A lone phenylalanine sits among small hydrophobic side chains and aspartates on a mostly helical face of the target, a DUF1311 domain-containing protein from Xanthomonadaceae. A nanobody (VHH) designed against this face was changed one mutation at a time, each step building on the best design so far, called the baseline. All structures and changes in binding came from computation, and none was measured at the bench.

Target sequence: MKSFTTLLLLLAGAAHADDHWCDLPRAHPLDAAMAVAMEASGGVTVDMHDAQGVAFDGWDAELNRLYRNVMQQFGDGVRAITLRDAQRAWLAWDRAETRSDLAQQAEGGSSGPLMVTALATQRRRARACTLHDMQGEP

Starting nanobody: QVQLVESGGGLVQPGGSLRLSCVASGFTLSSYTINWFRQAPGKEREFVAGVRGRLGVTYYADSVKGRFTVSRDDAKNTVYLQMNSLKPEDTGVYYCKRAPSWNDPPLWGQGTQVTVSS

Co-folded model of the target and the binder:
Amino acid sequence: MKSFTTLLLLLAGAAHADDHWCDLPRAHPLDAAMAVAMEASGGVTVDMHDAQGVAFDGWDAELNRLYRNVMQQFGDGVRAITLRDAQRAWLAWDRAETRSDLAQQAEGGSSGPLMVTALATQRRRARACTLHDMQGEP
Amino acid sequence: QVQLVESGGGLVQPGGSLRLSCVASGFTLSSYTINWFRQAPGKEREFVAGVRGRLGVTYYADSVKGRFTVSRDDAKNTVYLQMNSLKPEDTGVYYCKRAPSWNDPPLWGQGTQVTVSS
């Protein structure tokens, strides 16, 4: 029971500086690029938005690349059919989460739009890890 | 060929309104973050407002919040900047910019002049 709570805190603790994507030994290039771009922004709002946009586009592309790779590995069988259904459901969920985040950020200050983008990127980053792990299954 | 073309600038009295347009060619505008900047004579370009691509999130500089609104018409591949309650301090050349993306460099329009004067 206590390990489950510790795991939840680690997942919620996106501020941990040495968490690497998908528990890999090296930082993902997209995370490294984001860290550099955010540091270079110097806290200037428009530069932070631009850095988030690059990260969002990059993780969206990475997610789609990993999905295509797994689908190619799965071929035409039940695994491919059910994964396709799961990915469609994930996309519908992602759109709904974005609508919910936008409604909530209407009450936030200038940091609200940054939060909506960060959440959308993190959903892609997390789904990409799930797909990455599927590539390793013999 | 990709480009951004601004229009709608002009001379307006304080308290007046203008709507700027930024028309994109050669790419789908709604897939990118589009920012508005302005530059007064002798000053550096400053951020005004922006809209994030497919997410549709809008954001504004403090100096224009509540007075300016960004909107987008995807069918016309156009971003608008509605400027209300204009002040002399809003005078400058207004530029739209396609922000950098993962694989695409930034792209600037040529600008449109806005002058707020009595």
């Amino acid at each position: 029971m206590k390990s489950f709570t510790t795991l939840l805190l680690l997942l919620a603790g996106a501020a941990h500086a040495d968490d690497h994507w998908c528990d890999l030994p090296r930082a993902h290039p997209l995370d490294a690029a984001m860290a550099v771009a955010m540091e270079a922004s110097g806290g200037v709002t428009v530069d932070m938005h631009d850095a988030q946009g690059v990260a969002f586009d990059g993780w969206d592309a990475e997610l789609n690349r990993l999905y295509r790779n797994v689908m190619q590995q799965f071929g035409d069988g039940v695994r491919a059919i059910t994964l396709r259904d799961a990915q469609r459901a994930w996309l519908a969920w992602d759109r709904a989460e974005t609508r919910s985040d936008l409604a909530q950020q209407a009450e936030g200050g200038s940091s609200g739009p940054l939060m909506v983008t960060a959440l959308a990127t993190q959903r892609r980053r997390a789904r990409a890890c799930t797909l990455h792990d599927m590539q390793g299954e013999p | 060929q990709v480009q951004l073309v601004e229009s709608g600038g002009g001379l307006v009295q304080p308290g007046g309104s203008l709507r700027l347009s930024c028309v994109a060619s050669g790419f789908t505008l709604s897939s990118y973050t589009i920012n508005w900047f302005r530059q007064a004579p002798g000053k550096e370009r400053e951020f005004v407002a922006g809209v994030r691509g497919r997410l549709g999130v809008t954001y504004y500089a403090d100096s224009v919040k509540g007075r300016f609104t960004v909107s987008r018409d995807d069918a016309k591949n156009t971003v608008y900047l509605q400027m209300n309650s204009l002040k002399p301090e809003d005078t400058g050349v207004y530029y739209c910019k396609r922000a950098p993306s993962w694989n695409d460099p930034p792209l600037w329009g040529q600008g449109t002049q806005v002058t707020v004067s009595s």

Residues were numbered sequentially along each chain, without an antibody scheme.

The first step, N35D, changed the nanobody's Asn35 in CDR1, which hydrogen-bonded to target Asp50. The variant was a poorer predicted binder. It could not be placed reliably on the target, but repulsion between two neighbouring carboxylates was a likely cause.

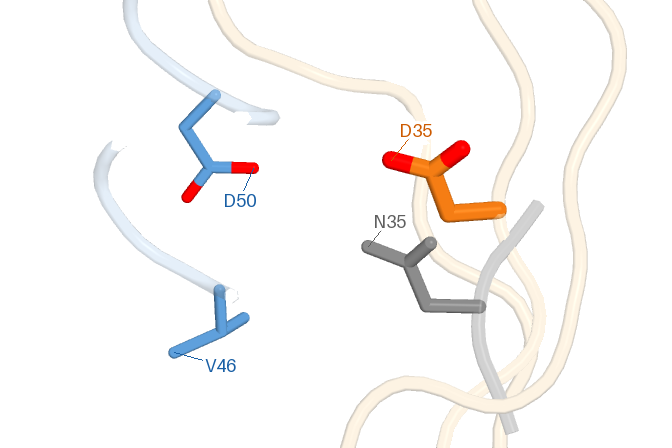
N35D near target Val46 and Asp50, with the old side chain in gray, the new one in orange and target residues in blue. Throughout, dashed lines are the polar contacts of just the one model drawn; only those that persist from model to model count as bonds in the text.

N35M replaced the same partner of target Asp50 with methionine. This mutation was predicted to be harmful, and its pose was uncertain. Neither replacement had asparagine's hydrogen-bond donor, which suggested that Asp50 needed one nearby.

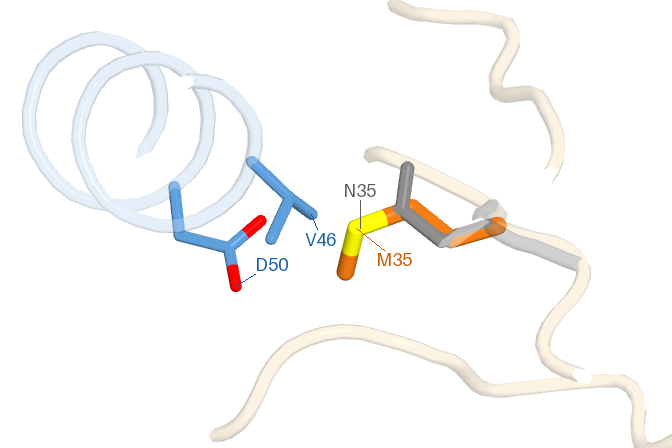
N35M laid onto the earlier design's pose, near target Val46 and Asp50.

In CDR2, Y59R replaced a tyrosine that lay against target His49 and Pro113. The result was a poorer predicted binder with no dependable pose. A flexible, charged chain probably covered those two rings less well than a flat aromatic one.

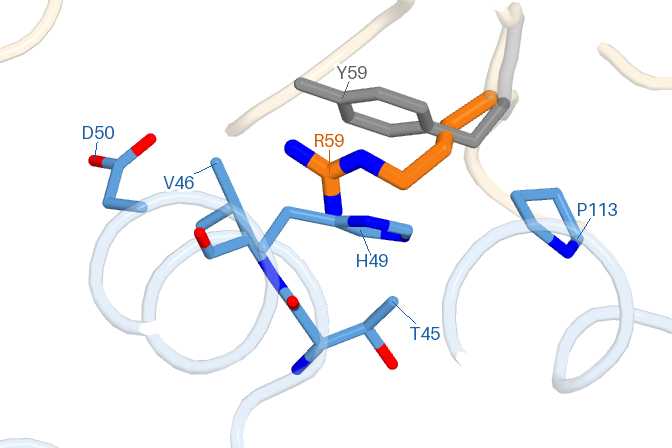
Y59R laid onto the earlier design's pose, with target residues including His49 and Pro113.

S101K lengthened a CDR3 serine that only grazed target Val54 and Asp57. It was predicted to be harmful, despite offering a positive charge near an aspartate. The new contacts could not be established, though lysine may have been too large for the space.

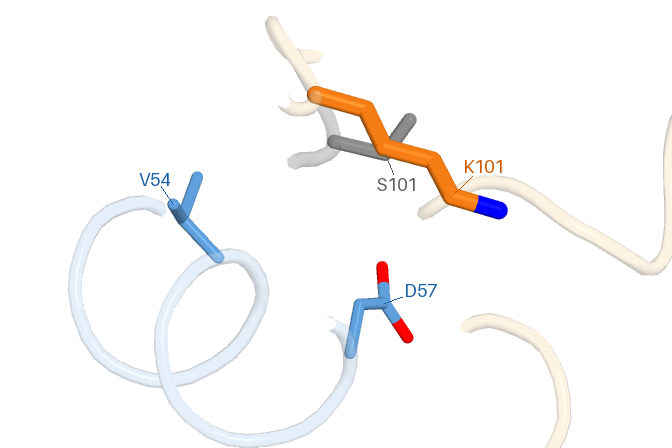
S101K beside target Val54 and Asp57.

L55S shortened the CDR2 leucine nestled among target Phe56 (the site's phenylalanine), Thr98, Thr117 and Ala120. This gave a poorer predicted binder, so the starting design remained the baseline. No reliable pose emerged, but a small polar serine would presumably have left this largely nonpolar patch unfilled.

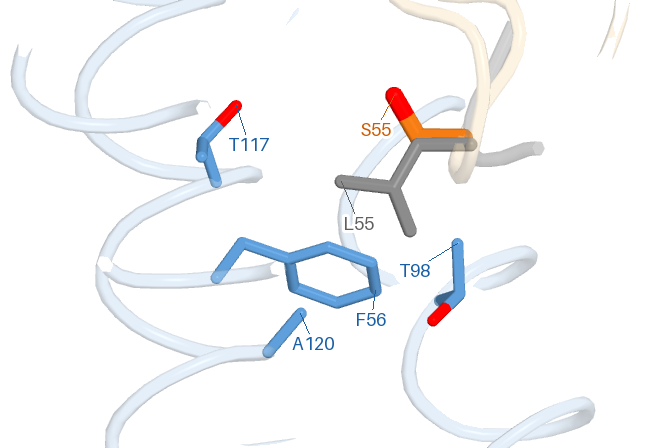
L55S laid onto the earlier design's pose, among target Phe56, Thr98, Thr117 and Ala120.

At the base of CDR3, K97R exchanged a lysine that scarcely reached target Asp50. The variant was a far better predicted binder and became the baseline. Arg97 formed a salt bridge with Asp50, probably because its longer side chain and broad guanidinium group could engage the carboxylate more fully. The nanobody's Asn35 lost its hydrogen bond to Asp50, while its Pro100 gained packing against that aspartate and its Trp102 against target Ala33. Arginine thus appeared to take over as the polar partner of Asp50 and to help seat CDR3.

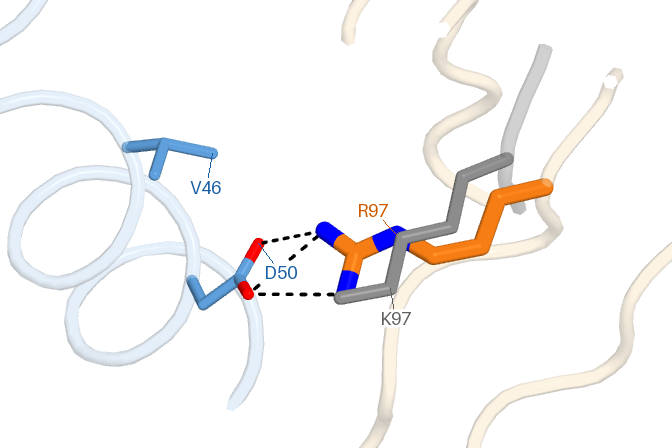
K97R beside target Val46 and Asp50.

T58I altered a CDR2 threonine in marginal contact with target Pro113. The mutation was predicted to be helpful and was carried forward. Ile58 made the same glancing contact, so the interface did not explain the gain.

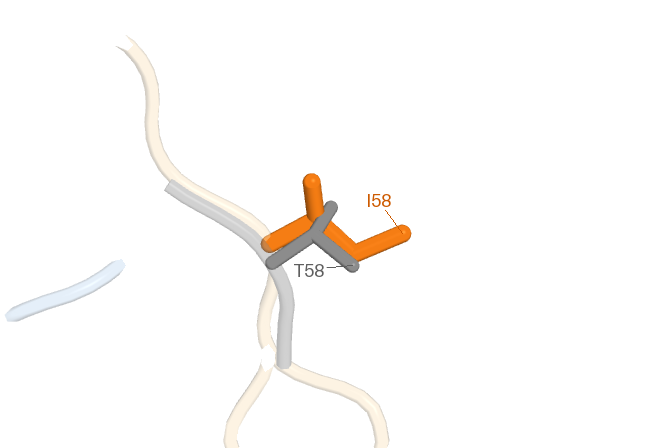
T58I, with no target residue close enough to be drawn.

W102Y changed the CDR3 tryptophan that rested on target Leu30, Ala33, Val54 and Gly58. It was predicted to be harmless, but brought no clear gain and was not kept. Tyr102 packed against target Leu30, Asp57 and Gly58, so a smaller ring apparently sufficed.

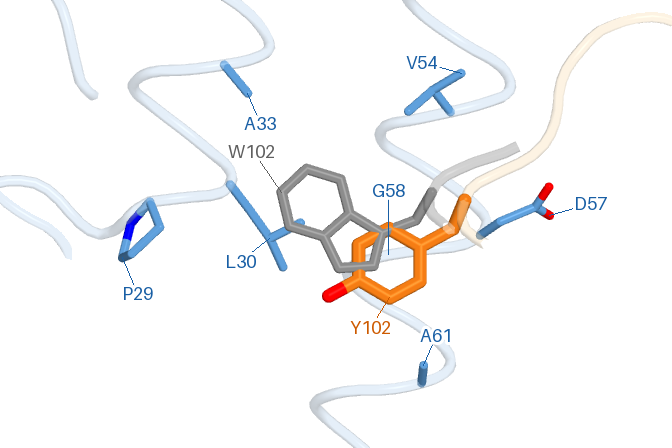
W102Y among target residues including Leu30, Ala33, Val54, Asp57 and Gly58.

G53F added a ring at a CDR2 glycine that had no consistent contact with the target. This produced a better predicted binder, and the baseline now carried K97R, T58I and G53F. Phe53 made no lasting target contact either, although the nanobody's framework Phe37 now packed against target Val46. The benefit may have been indirect, through a stiffer or slightly shifted loop.

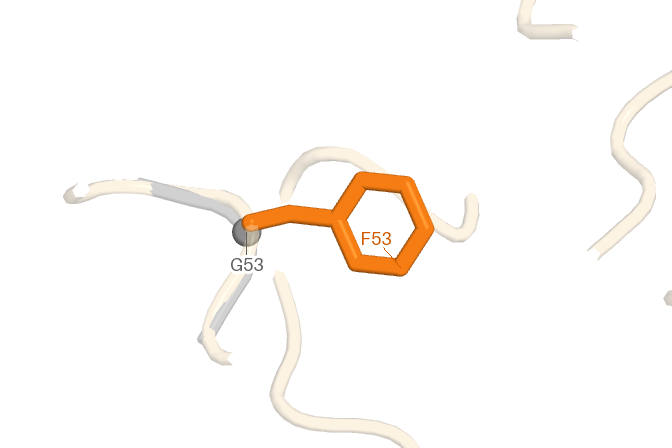
G53F, with no target residue near enough to be shown.

G56V replaced another CDR2 glycine, which brushed target Leu102. The mutation was predicted to be harmful and was dropped. Val56 touched Leu102 just as lightly, leaving no explanation in the contacts. The loop may have relied on a backbone conformation that glycine adopts more easily than valine.

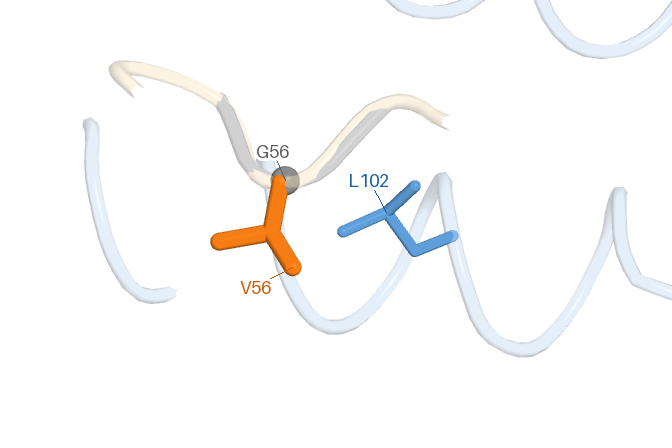
G56V beside target Leu102.

W102F returned to the tryptophan lying across target Leu30, Ala33, Val54 and Gly58. Predicted binding was essentially unchanged, and the baseline stood. Like tyrosine, Phe102 met target Leu30, Asp57 and Gly58, implying that neither the indole nitrogen nor a hydroxyl mattered much.

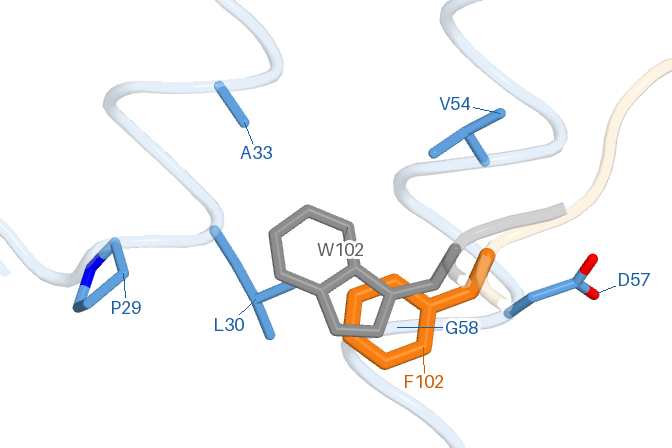
W102F among target residues including Leu30, Ala33, Val54, Asp57 and Gly58.

R52L replaced a CDR2 arginine that hydrogen-bonded to the backbone of target His49 and to target Thr117, against which it also packed. The variant was a far poorer predicted binder. Leu52 merely skimmed target Phe56 and Thr117, and a new salt bridge from nanobody Arg54 to target Asp57 did not compensate. Arginine's reach and hydrogen bonds, which leucine could not supply, probably anchored the loop.

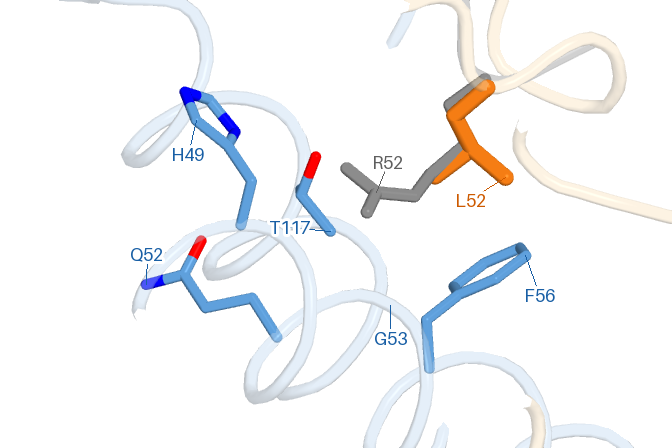
R52L near target His49, Gln52, Gly53, Phe56 and Thr117.

W102R put a charged chain in place of the ring covering target Leu30, Ala33, Val54 and Gly58. The mutation was predicted to be harmless but was not adopted. Arg102 lay against target Asp57 and Ala61 instead, and nanobody Pro100 lost its packing with target Val54. With tyrosine, phenylalanine and arginine all tolerated, the position seemed to accept varied large side chains, each finding some surface to rest on.

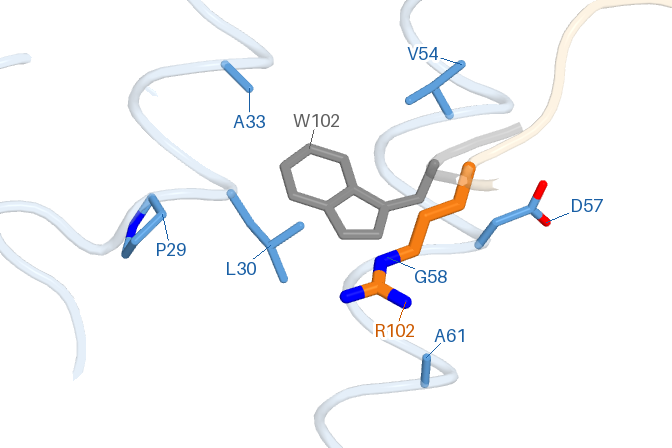
W102R among target residues including Leu30, Val54, Asp57 and Ala61.

V57F enlarged a CDR2 valine that sat against target Pro113 and Val116. This step was predicted to be very harmful. Phe57 kept both contacts and added target Leu102, and nanobody Arg54 no longer lay close to the like-charged target Arg124. These seemingly favorable changes did not account for the loss, although the bulky ring may have pushed CDR2 out of its best fit.

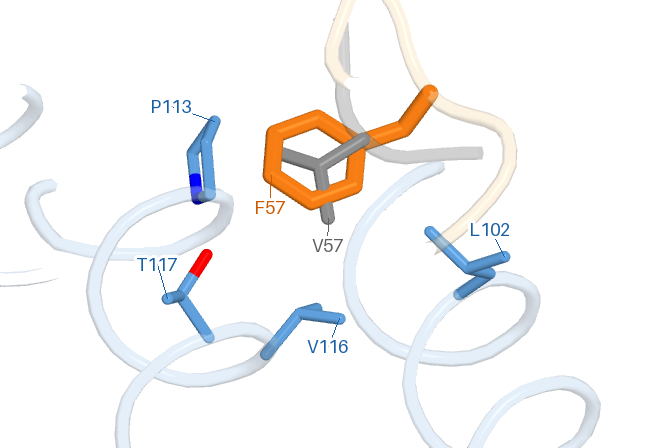
V57F among target Leu102, Pro113, Val116 and Thr117.

R54M removed the charge from a CDR2 arginine that leaned on target Phe56 and formed a salt bridge with target Asp60, close to the target's positive Arg124. The variant was neither a better nor a poorer predicted binder, so arginine stayed. Met54 retained the Phe56 packing, and nanobody Trp102 gained a backbone hydrogen bond with target Asp57. Losing the attraction and the repulsion together may have roughly cancelled out.

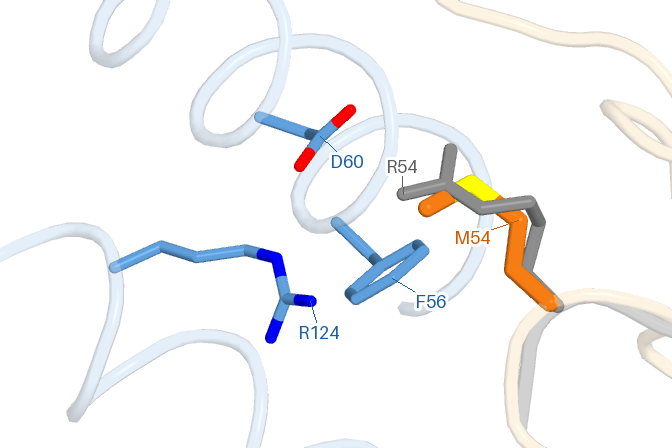
R54M near target Phe56, Asp60 and Arg124.

R54K swapped the same arginine, beside target Phe56, Asp60 and Arg124, for a shorter cation. It was predicted to be harmless and left the baseline unchanged. Lys54 preserved the Phe56 packing and the Asp60 salt bridge. Arginine, methionine and lysine all rested on Phe56, suggesting that this contact might matter more than charge.

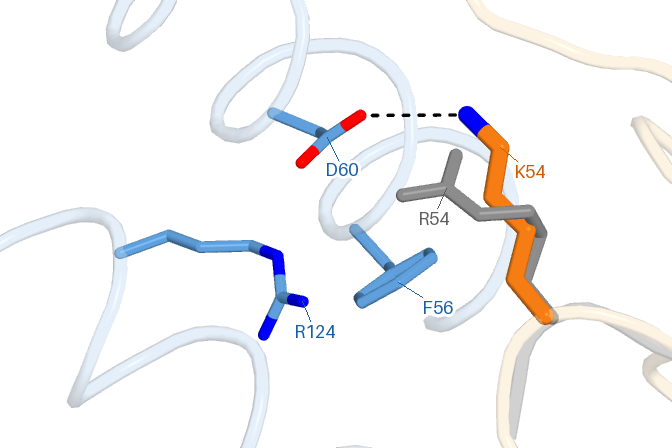
R54K near target Phe56, Asp60 and Arg124.

P106S changed a CDR3 proline with no persistent target contact. The variant was a comparable predicted binder and was not retained. Ser106 did not engage the target either, as expected of a position outside the interface.

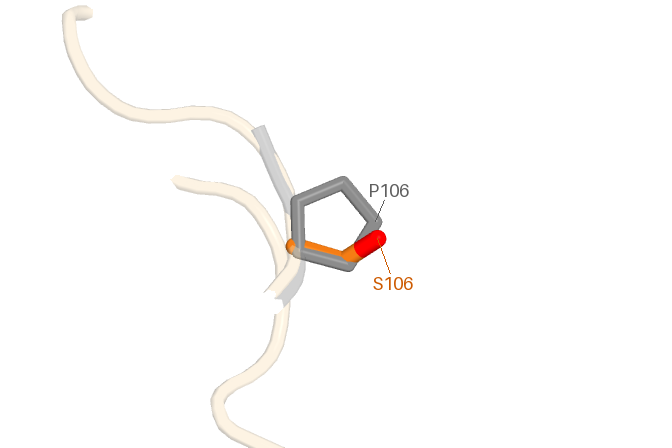
P106S, with no target residue within drawing range.

The best design overall combined K97R, T58I and G53F. It was a far better predicted binder than the starting nanobody, and its interface was modelled with confidence.

Final nanobody: QVQLVESGGGLVQPGGSLRLSCVASGFTLSSYTINWFRQAPGKEREFVAGVRFRLGVIYYADSVKGRFTVSRDDAKNTVYLQMNSLKPEDTGVYYCRRAPSWNDPPLWGQGTQVTVSS

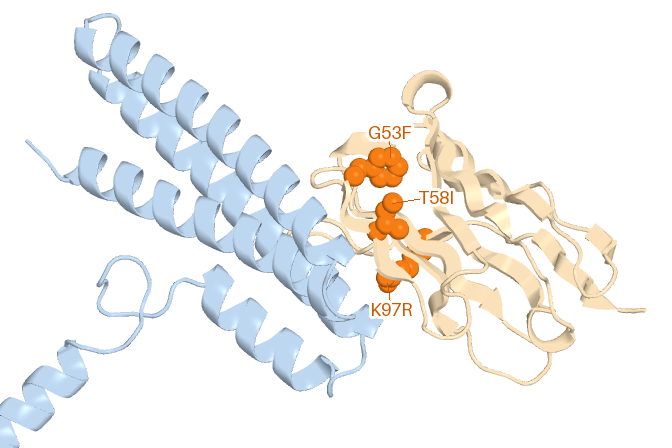
The final complex, with the target in pale blue, the nanobody in pale orange and the side chains that differ from the start as orange spheres.

Against this target, the predictions favored two arginine anchors on the nanobody: Arg97 paired with target Asp50, and Arg52 hydrogen-bonded to the target's His49 backbone and Thr117. Around them they favored well-fitted nonpolar packing from CDR2, with Leu55 on the patch around target Phe56, compact Val57 against target Pro113 and Val116, and aromatic Tyr59 across target His49 and Pro113. Framework Phe37 and Phe47 covered target Val46, though neither was varied. Nanobody Phe53 and Ile58 were preferred for reasons that seemed indirect, while positions 54, 102 and 106 tolerated every replacement tried.

The predictions argued against leucine at nanobody position 52 and a bulky ring at 57 most strongly. They also disfavored aspartate or methionine at 35, serine at 55, valine in place of Gly56, arginine at 59 and lysine at 101. Positive charge was therefore favored where it could reach a specific partner, and the acidity of the site alone was no reason to add more.